Side-chain edits in a minibinder against UPF0102 protein DDW89_05570

The target is UPF0102 protein DDW89_05570 from Gammaproteobacteria.

Target sequence: MSGSGAQAEDIALEHLLGRGLQLITRNYRCRGGEIDLIMSDKQILVFIEVRHRTRTDFGTPEATVSHSKRRRLVLAARTYLYTHLMYAARPMRFDVLAIQGPLLERRIRWVQNAFASDE

Starting minibinder sequence: DKEFEKWYNSLSEKQKKRIEKYGKKFKPLFEALNKKYGASRIGFYFVILLFDEEELKALLKKLQ

Predicted starting complex, target first:
Amino acid sequence: MSGSGAQAEDIALEHLLGRGLQLITRNYRCRGGEIDLIMSDKQILVFIEVRHRTRTDFGTPEATVSHSKRRRLVLAARTYLYTHLMYAARPMRFDVLAIQGPLLERRIRWVQNAFASDE
Amino acid sequence: DKEFEKWYNSLSEKQKKRIEKYGKKFKPLFEALNKKYGASRIGFYFVILLFDEEELKALLKKLQ
């Protein structure tokens, strides 16, 4: 399992900031769930899972999120919105930012709308 | 709205049925979100898709 360590998360954040997203918060935690990055893409609220695998297999970075992880992400998103009602009226999506390889030689895959809340 | 139609047409039939049912039932929630935060219909429908019925009731109570 790749850790979403501070270095991998920093790389993901810098990448997404460079793509024009704005940071709202990082490392949001609640009972039963967590979200690595919460950002805005104009009016869209974006919940982002950062995945990092150090080992390289010559494939594209793996962006698949298990069913159990998706449930925890959705739980955290619901909790965040309930406590931050100013965002509850915005369009939203779940993204994956996948990083593969050593951090100095990493490859990045950004998958927008990686899954829906009822998947 | 052109953006709304594109988004709505991308939804599954299950999602559309949920929006139809709870959009009517929770119209006061949309009105409260729109009045207080300028909510779009798309934003309200994301709330419908994300929260279960008891959570939607709690949100409405919180805004009233």
């Amino acid at each position: 399992m790749s850790g979403s360590g501070a270095q991998a998360e920093d790389i993901a954040l810098e990448h997404l900031l460079g793509r024009g997203l704005q940071l709202i918060t990082r490392n949001y935690r609640c009972r039963g769930g967590e979200i690595d990055l919460i950002m805005s893409d104009k009016q869209i609220l974006v919940f982002i899972e950062v995945r990092h695998r150090t080992r390289t297999d010559f494939g594209t970075p793996e962006a698949t999120v298990s069913h159990s992880k998706r449930r925890r992400l959705v739980l955290a998103a619901r909790t965040y919105l309930y406590t931050h009602l100013m965002y509850a009226a915005r369009p939203m999506r779940f993204d994956v930012l996948a990083i593969q390889g050593p951090l100095l030689e990493r490859r990045i895959r950004w998958v927008q709308n990686a899954f829906a809340s009822d998947e | 709205d052109k953006e709304f139609e594109k988004w709505y047409n991308s939804l599954s039939e299950k999602q559309k049925k949920r929006i139809e049912k709870y959009g009517k039932k929770f119209k006061p929630l949309f009105e409260a979100l729109n009045k207080k935060y300028g909510a779009s219909r798309i934003g309200f429908y994301f709330v419908i898709l994300l929260f279960d019925e008891e959570e939607l009731k709690a949100l409405l109570k919180k805004l009233q």

All structures and binding effects here are computed, not measured, so they may be mistaken.

The first variant carries Phe46→Asn in the binder's third helix. Its predicted effect on binding, judged against the starting design, is neutral. Phe46 rests against target Pro91 and Met92, while the smaller asparagine reaches only Met92. Elsewhere, binder Leu33 picks up target Ala89, and binder Leu50 and Phe51 lose touch with target Leu81. The aromatic ring seems dispensable, but the starting sequence remains the working design.

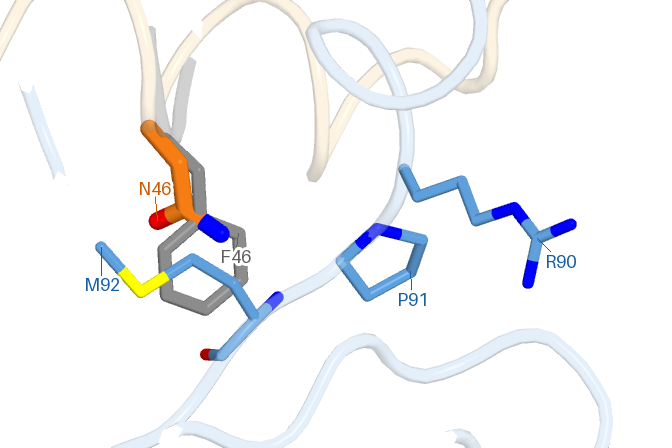
Phe46→Asn, with the old side chain in gray, the new one in orange, and target Arg90, Pro91 and Met92 in blue. Each close-up shows one of several predicted models, with close polar atoms joined by dashes; the description keeps to bonds found in a majority of the models.

With Leu63→Tyr, in the fourth helix, the binder's predicted grip on the target loosens. Leu63 makes a nonpolar contact with target Leu85. The tyrosine variant cannot be placed reliably, so it is only an inference that a larger, rigid ring with a polar tip fits this spot poorly. Leu63 stays.

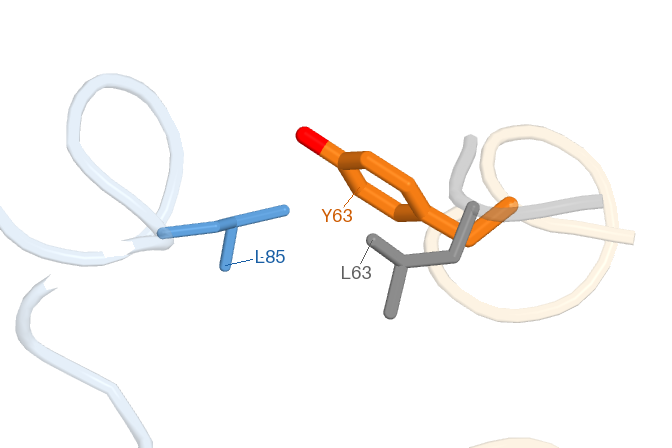
Leu63→Tyr beside target Leu85.

The computed effect of Leu50→Glu, in the third helix, is strongly detrimental to binding. Leu50 lies against target Arg78 and Leu81, and the variant gives no trustworthy bound structure. Glutamate can pair with arginine, but an arginine also has a hydrocarbon stem that suits nonpolar neighbors. Taking a charge out of water at this site probably costs more than any pairing returns.

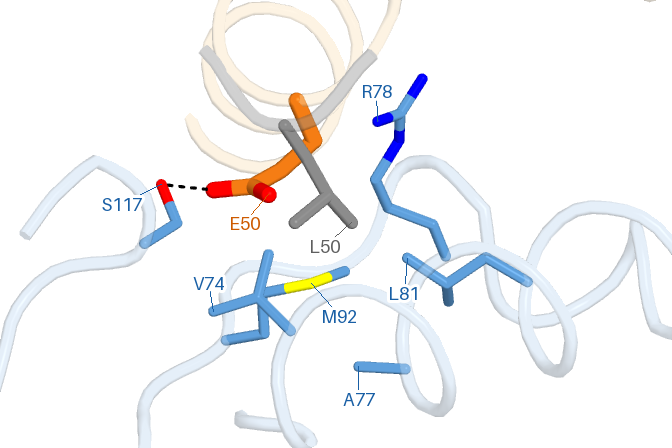
Leu50→Glu with target Val74, Ala77, Arg78, Leu81, Met92 and Ser117.

Judged against the working design, the predicted effect of Leu50→Thr on binding is a reduction. The variant's placement is uncertain, which leaves its contacts unknown. Threonine is uncharged, which may be why it does less harm than glutamate, but it is short and partly polar, and is unlikely to cover target Arg78 and Leu81 as leucine does. Leu50 is retained.

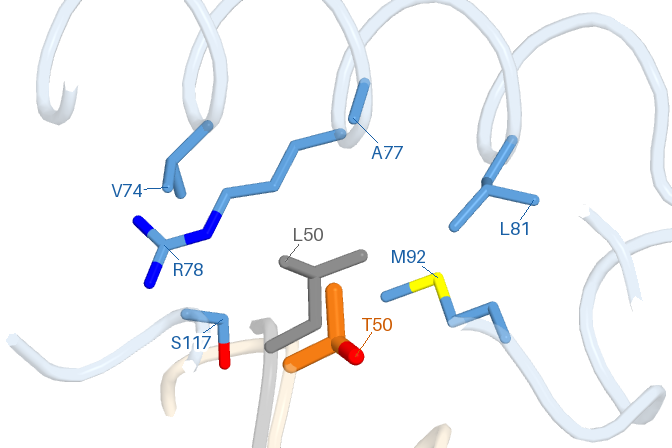
Leu50→Thr among target residues including Arg78, Leu81 and Met92.

With Gly43→Ala, also in the third helix, the modelled grip on the target tightens. Gly43 only grazes the target stretch from Ala88 to Pro91, whereas alanine sits against Ala89 and Arg90. The added methyl group plausibly fills a small gap, and alanine also favors a helix more than glycine does. Ala43 goes into the working design.

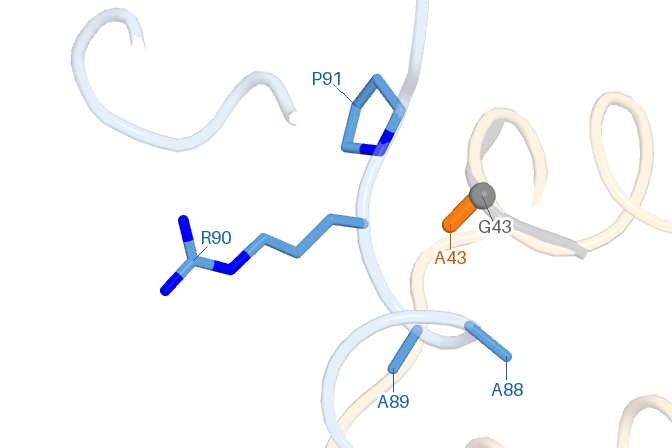
Gly43→Ala facing target Ala88, Ala89, Arg90 and Pro91.

Phe51→Arg, in the loop after the binder's third helix, is predicted to be highly detrimental to binding. The phenylalanine ring leans on target Arg78 and Leu81, and no dependable arrangement emerges for the variant. A likely reason is that the edit removes a nonpolar contact while bringing a positive charge close to that of target Arg78. The edit is dropped.

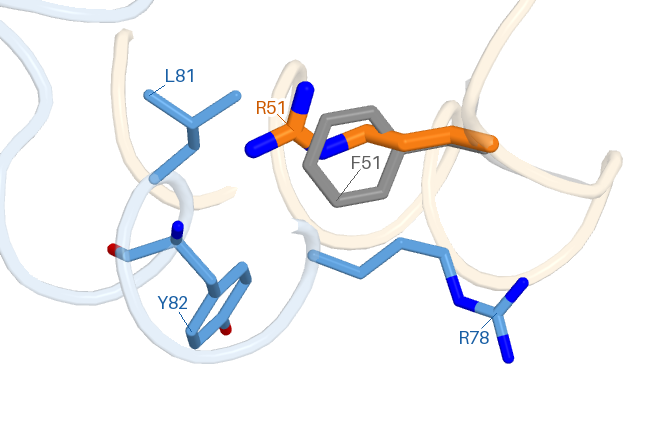
The Phe51→Arg variant laid onto the earlier design's pose, with target Arg78, Leu81 and Tyr82.

The predicted effect of Tyr22→Leu on binding, relative to the working design, is an improvement. This position is in the binder's second helix, and neither side chain keeps up a contact with the target, so the contacts do not explain the gain. Leucine might help the binder hold its own fold, though that is a guess. Leu22 is carried forward with Ala43.

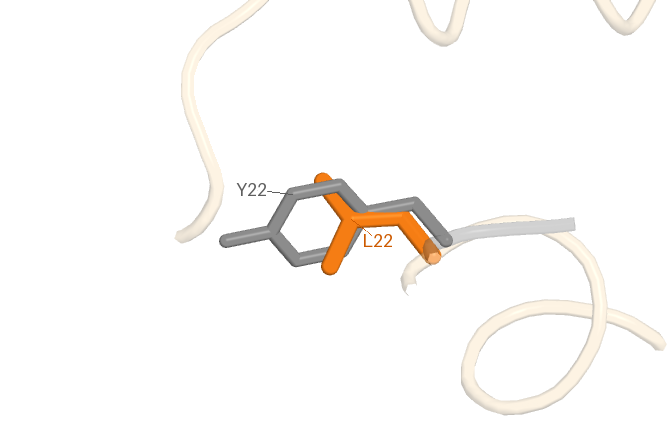
Tyr22→Leu, with no target residue near enough to be drawn.

With Glu55→Val, in the fourth helix, the computed grip on the target loosens. Glu55 forms a salt bridge with target Arg78, and valine trades it for a nonpolar contact with target Tyr82. Binder Ala43 gains target Pro91, but hydrogen bonds disappear between binder Gln15 and target Asp118, and between the backbone of binder Leu49 and target Ser117. The added packing apparently cannot repay these polar losses, so Glu55 stays.

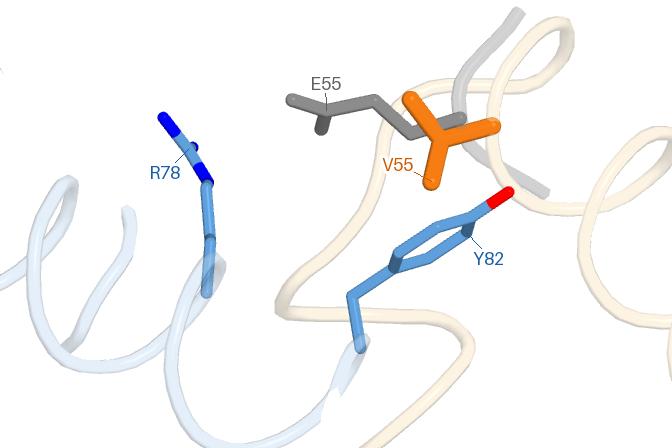
Glu55→Val next to target Arg78 and Tyr82.

The modelled effect of Leu50→Phe on binding is severely detrimental. Leucine's fit against target Arg78 and Leu81 gives way to a complex too uncertain to interpret. Since phenylalanine is also nonpolar, hydrophobicity alone does not seem to be enough. Taken with the glutamate and threonine results, this suggests a site that selects for leucine's size and shape as well. The working design is unchanged.

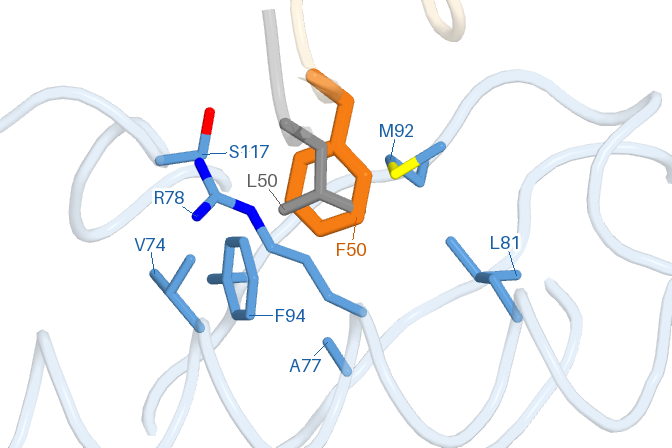
Leu50→Phe among target residues including Val74, Arg78, Leu81 and Phe94.

Against the working design, Phe46→Gln is predicted to improve binding. Glutamine keeps the ring's contacts with target Pro91 and Met92 and adds a hydrogen bond to the backbone of Met92, a strand residue. Binder Ala43 also comes into contact with target Pro91. Glutamine is one methylene longer than asparagine, which may give it the reach to pack and hydrogen bond at once, although asparagine was tried in an earlier background. Gln46 joins the working design.

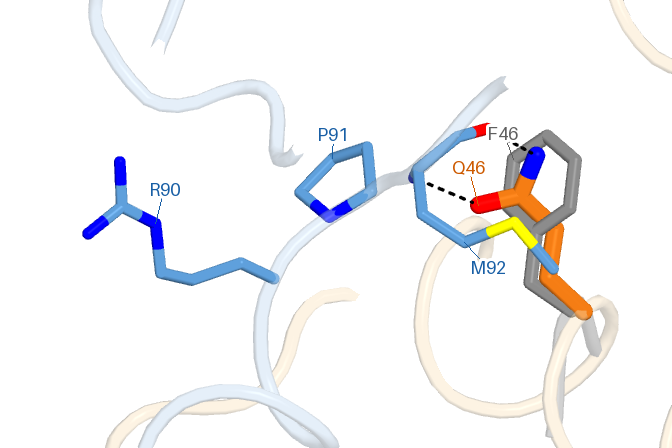
Phe46→Gln alongside target Arg90, Pro91 and Met92.

With Ala39→Tyr, in the loop between the second and third helices, the predicted grip loosens sharply. Ala39 touches target Ala89, and the variant has no well-defined position on the target. Contact between such short side chains implies that the backbones run close together, probably leaving too little room for a tyrosine ring. Ala39 is kept.

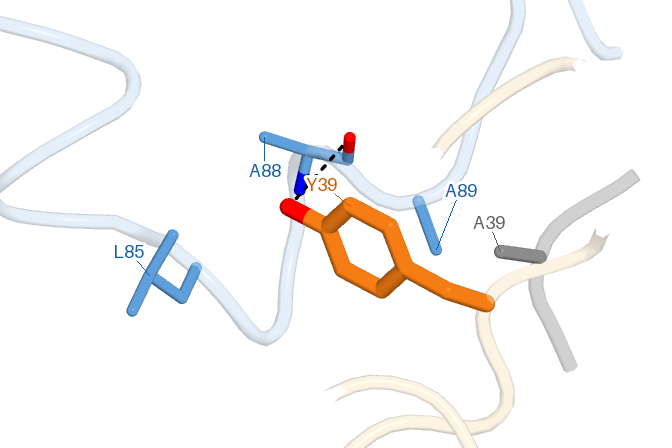
Ala39→Tyr with target Leu85, Ala88 and Ala89.

The expected effect of Leu59→Met, in the fourth helix, on binding is neutral. Leu59 contacts target Tyr82, and the flexible methionine reaches both Tyr82 and Leu85. Binder Lys62 also gains a hydrogen bond to the backbone of target Tyr82. These additions bring no clear benefit, perhaps because leucine already covers the patch well enough, and Leu59 stays.

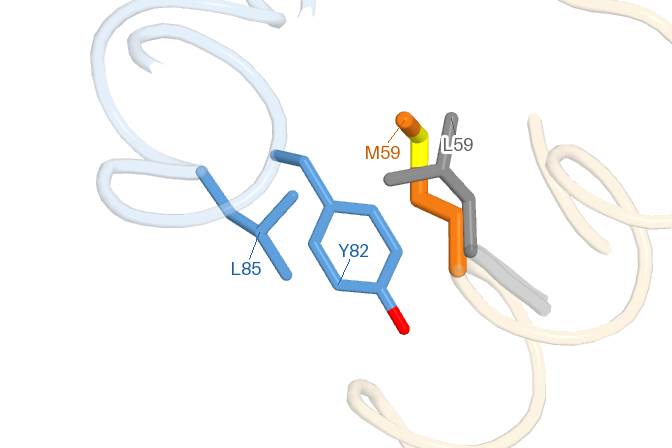
Leu59→Met near target Tyr82 and Leu85.

Compared with the working design, Leu59→Ile leaves predicted binding about the same. Isoleucine also adds target Leu85 to the contact with Tyr82, while binder Phe51 gains target Tyr82 and loses target Leu81. Position 59 appears to accept medium-sized nonpolar side chains of various shapes. The edit is not adopted.

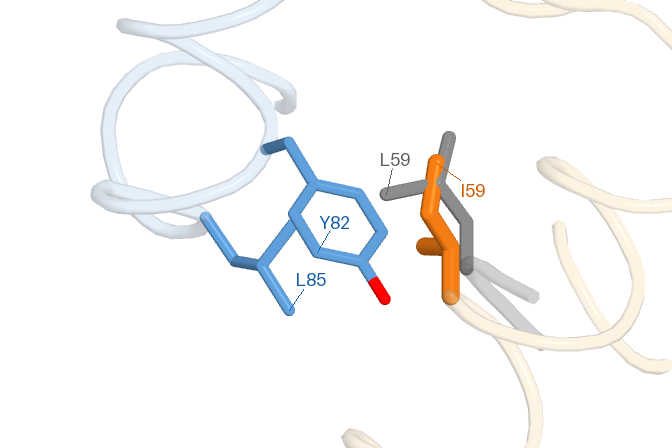
Leu59→Ile near target Tyr82 and Leu85.

With Tyr37→Leu, in the second helix, the modelled grip on the target weakens. Both side chains touch target Leu85, Met86 and Ala89, so a change of partners cannot account for the loss. A broad, flat ring may cover this end of the target helix more fully than leucine can. Tyr37 remains.

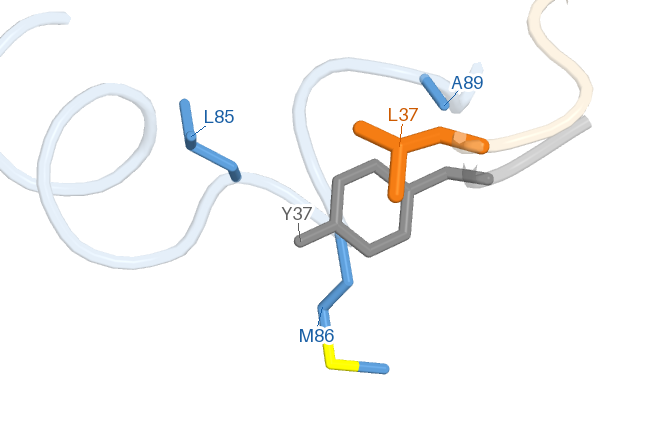
Tyr37→Leu facing target Leu85, Met86 and Ala89.

The computed effect of Tyr37→Trp on binding is neutral. Tryptophan lies over target Leu85, Met86 and Ala89, just as tyrosine does. That fits the idea that this surface favors an aromatic ring, with no evident reward for a bigger one. The working design keeps tyrosine.

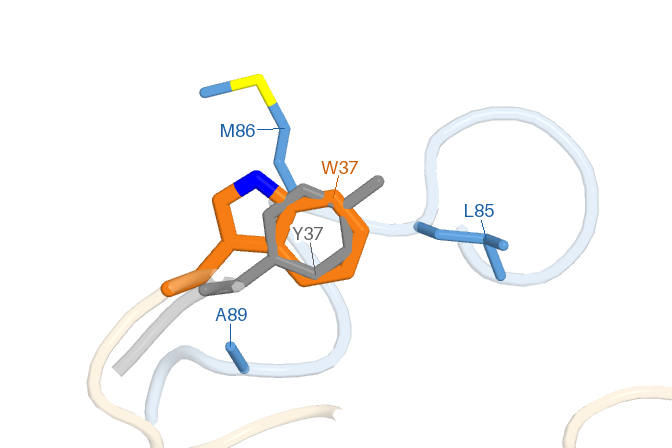
Tyr37→Trp facing target Leu85, Met86 and Ala89.

For Lys62→Glu, in the fourth helix, the predicted effect on binding relative to the working design is a reduction. Lys62 runs along target Tyr82 and Leu85, whereas glutamate keeps only Leu85, and binder Phe51 loses target Leu81 as well. The lysine has no salt bridge to the target, so its value may lie in its long hydrocarbon stem, or in holding a positive charge near an aromatic ring. This edit changes both length and charge and cannot separate the two. Lys62 stays.

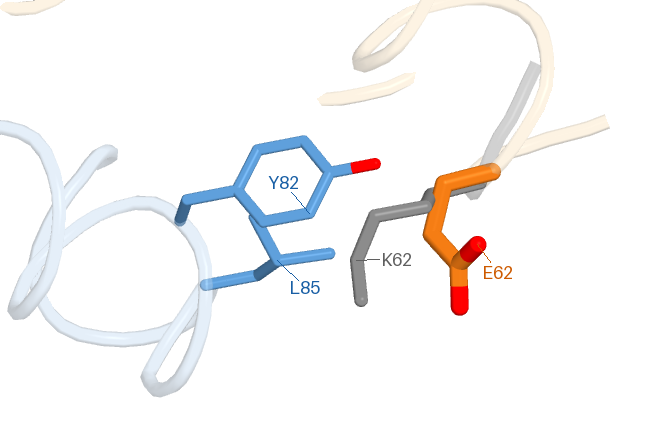
Lys62→Glu beside target Tyr82 and Leu85.

With Tyr37→Phe, the predicted grip neither tightens nor loosens. Removing the hydroxyl leaves the contacts with target Leu85, Met86 and Ala89 in place. All three aromatic residues fare alike while leucine falls behind, which points to the ring as the useful part. Tyr37 is retained.

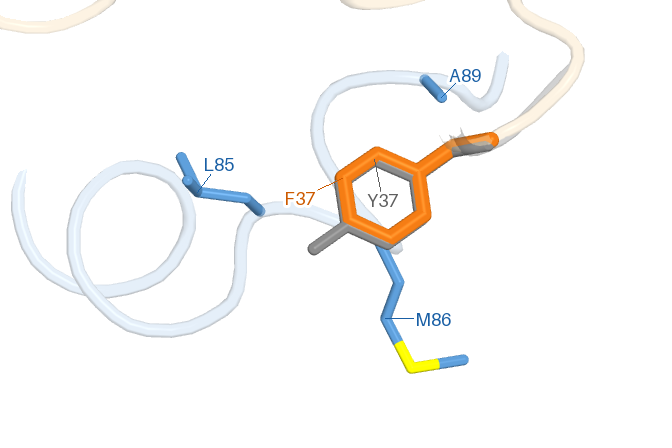
Tyr37→Phe with target Leu85, Met86 and Ala89.

The modelled effect of Phe51→Trp on binding is detrimental. Tryptophan keeps this loop position's contacts with target Arg78 and Leu81 and adds target Tyr82, while binder Leu59 gains target Leu85. The contacts therefore do not explain the decline. The bulkier ring may sit less comfortably even though it touches more of the target, and Phe51 stays.

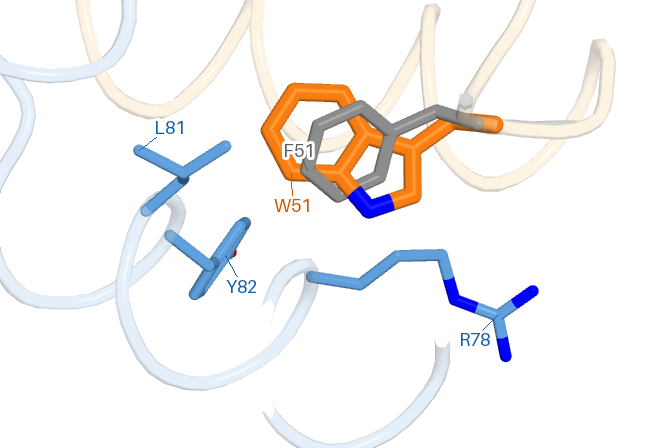
Phe51→Trp with target Arg78, Leu81 and Tyr82.

The best design overall carries Tyr22→Leu + Gly43→Ala + Phe46→Gln. It is predicted to bind far better than the starting design, and its interface is modelled with confidence.

Final sequence: DKEFEKWYNSLSEKQKKRIEKLGKKFKPLFEALNKKYGASRIAFYQVILLFDEEELKALLKKLQ

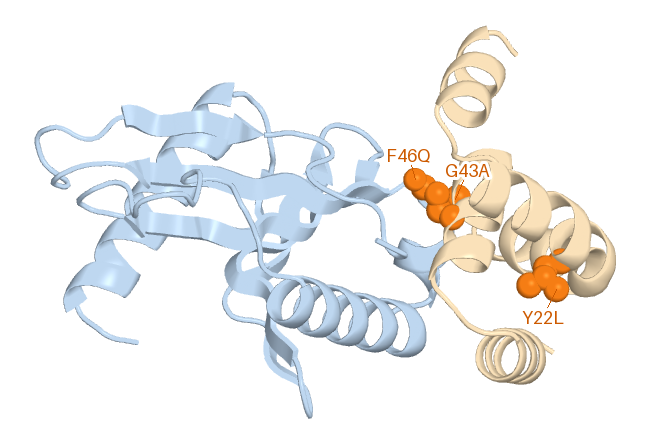
The whole final complex, with the target in pale blue, the binder in pale orange, and binder side chains Leu22, Ala43 and Gln46 as orange spheres.

The predictions favor a binder that covers the target's helical face from Arg78 to Ala89 with well-fitted, mostly nonpolar side chains. Around target Arg78 and Leu81, that means leucine at binder position 50 and phenylalanine at 51, with Glu55 supplying the salt bridge to Arg78. Over target Tyr82 and Leu85, binder position 59 accepts leucine, methionine or isoleucine, while Lys62 and Leu63 each do better than the one replacement tried. Binder position 37 favors an aromatic ring against target Leu85, Met86 and Ala89.

Along target Ala89 to Met92, the predictions favor alanine at binder positions 39 and 43, and a glutamine at 46 that can reach the target backbone. Away from the interface, they prefer leucine to tyrosine at 22. Binder Gln15, Ile42, Val47 and Ala58 contact target Asp118, Pro91, Ala88 and Tyr82 respectively, but their preferences are untested.

The largest predicted losses come from glutamate at binder position 50, arginine at 51, and aromatic rings at 39 or 50. Threonine at 50, tryptophan at 51, leucine at 37 and giving up the salt bridge at 55 are also best avoided. Touching more target residues does not by itself improve predicted binding, which seems to depend more on matching each site's size and polarity.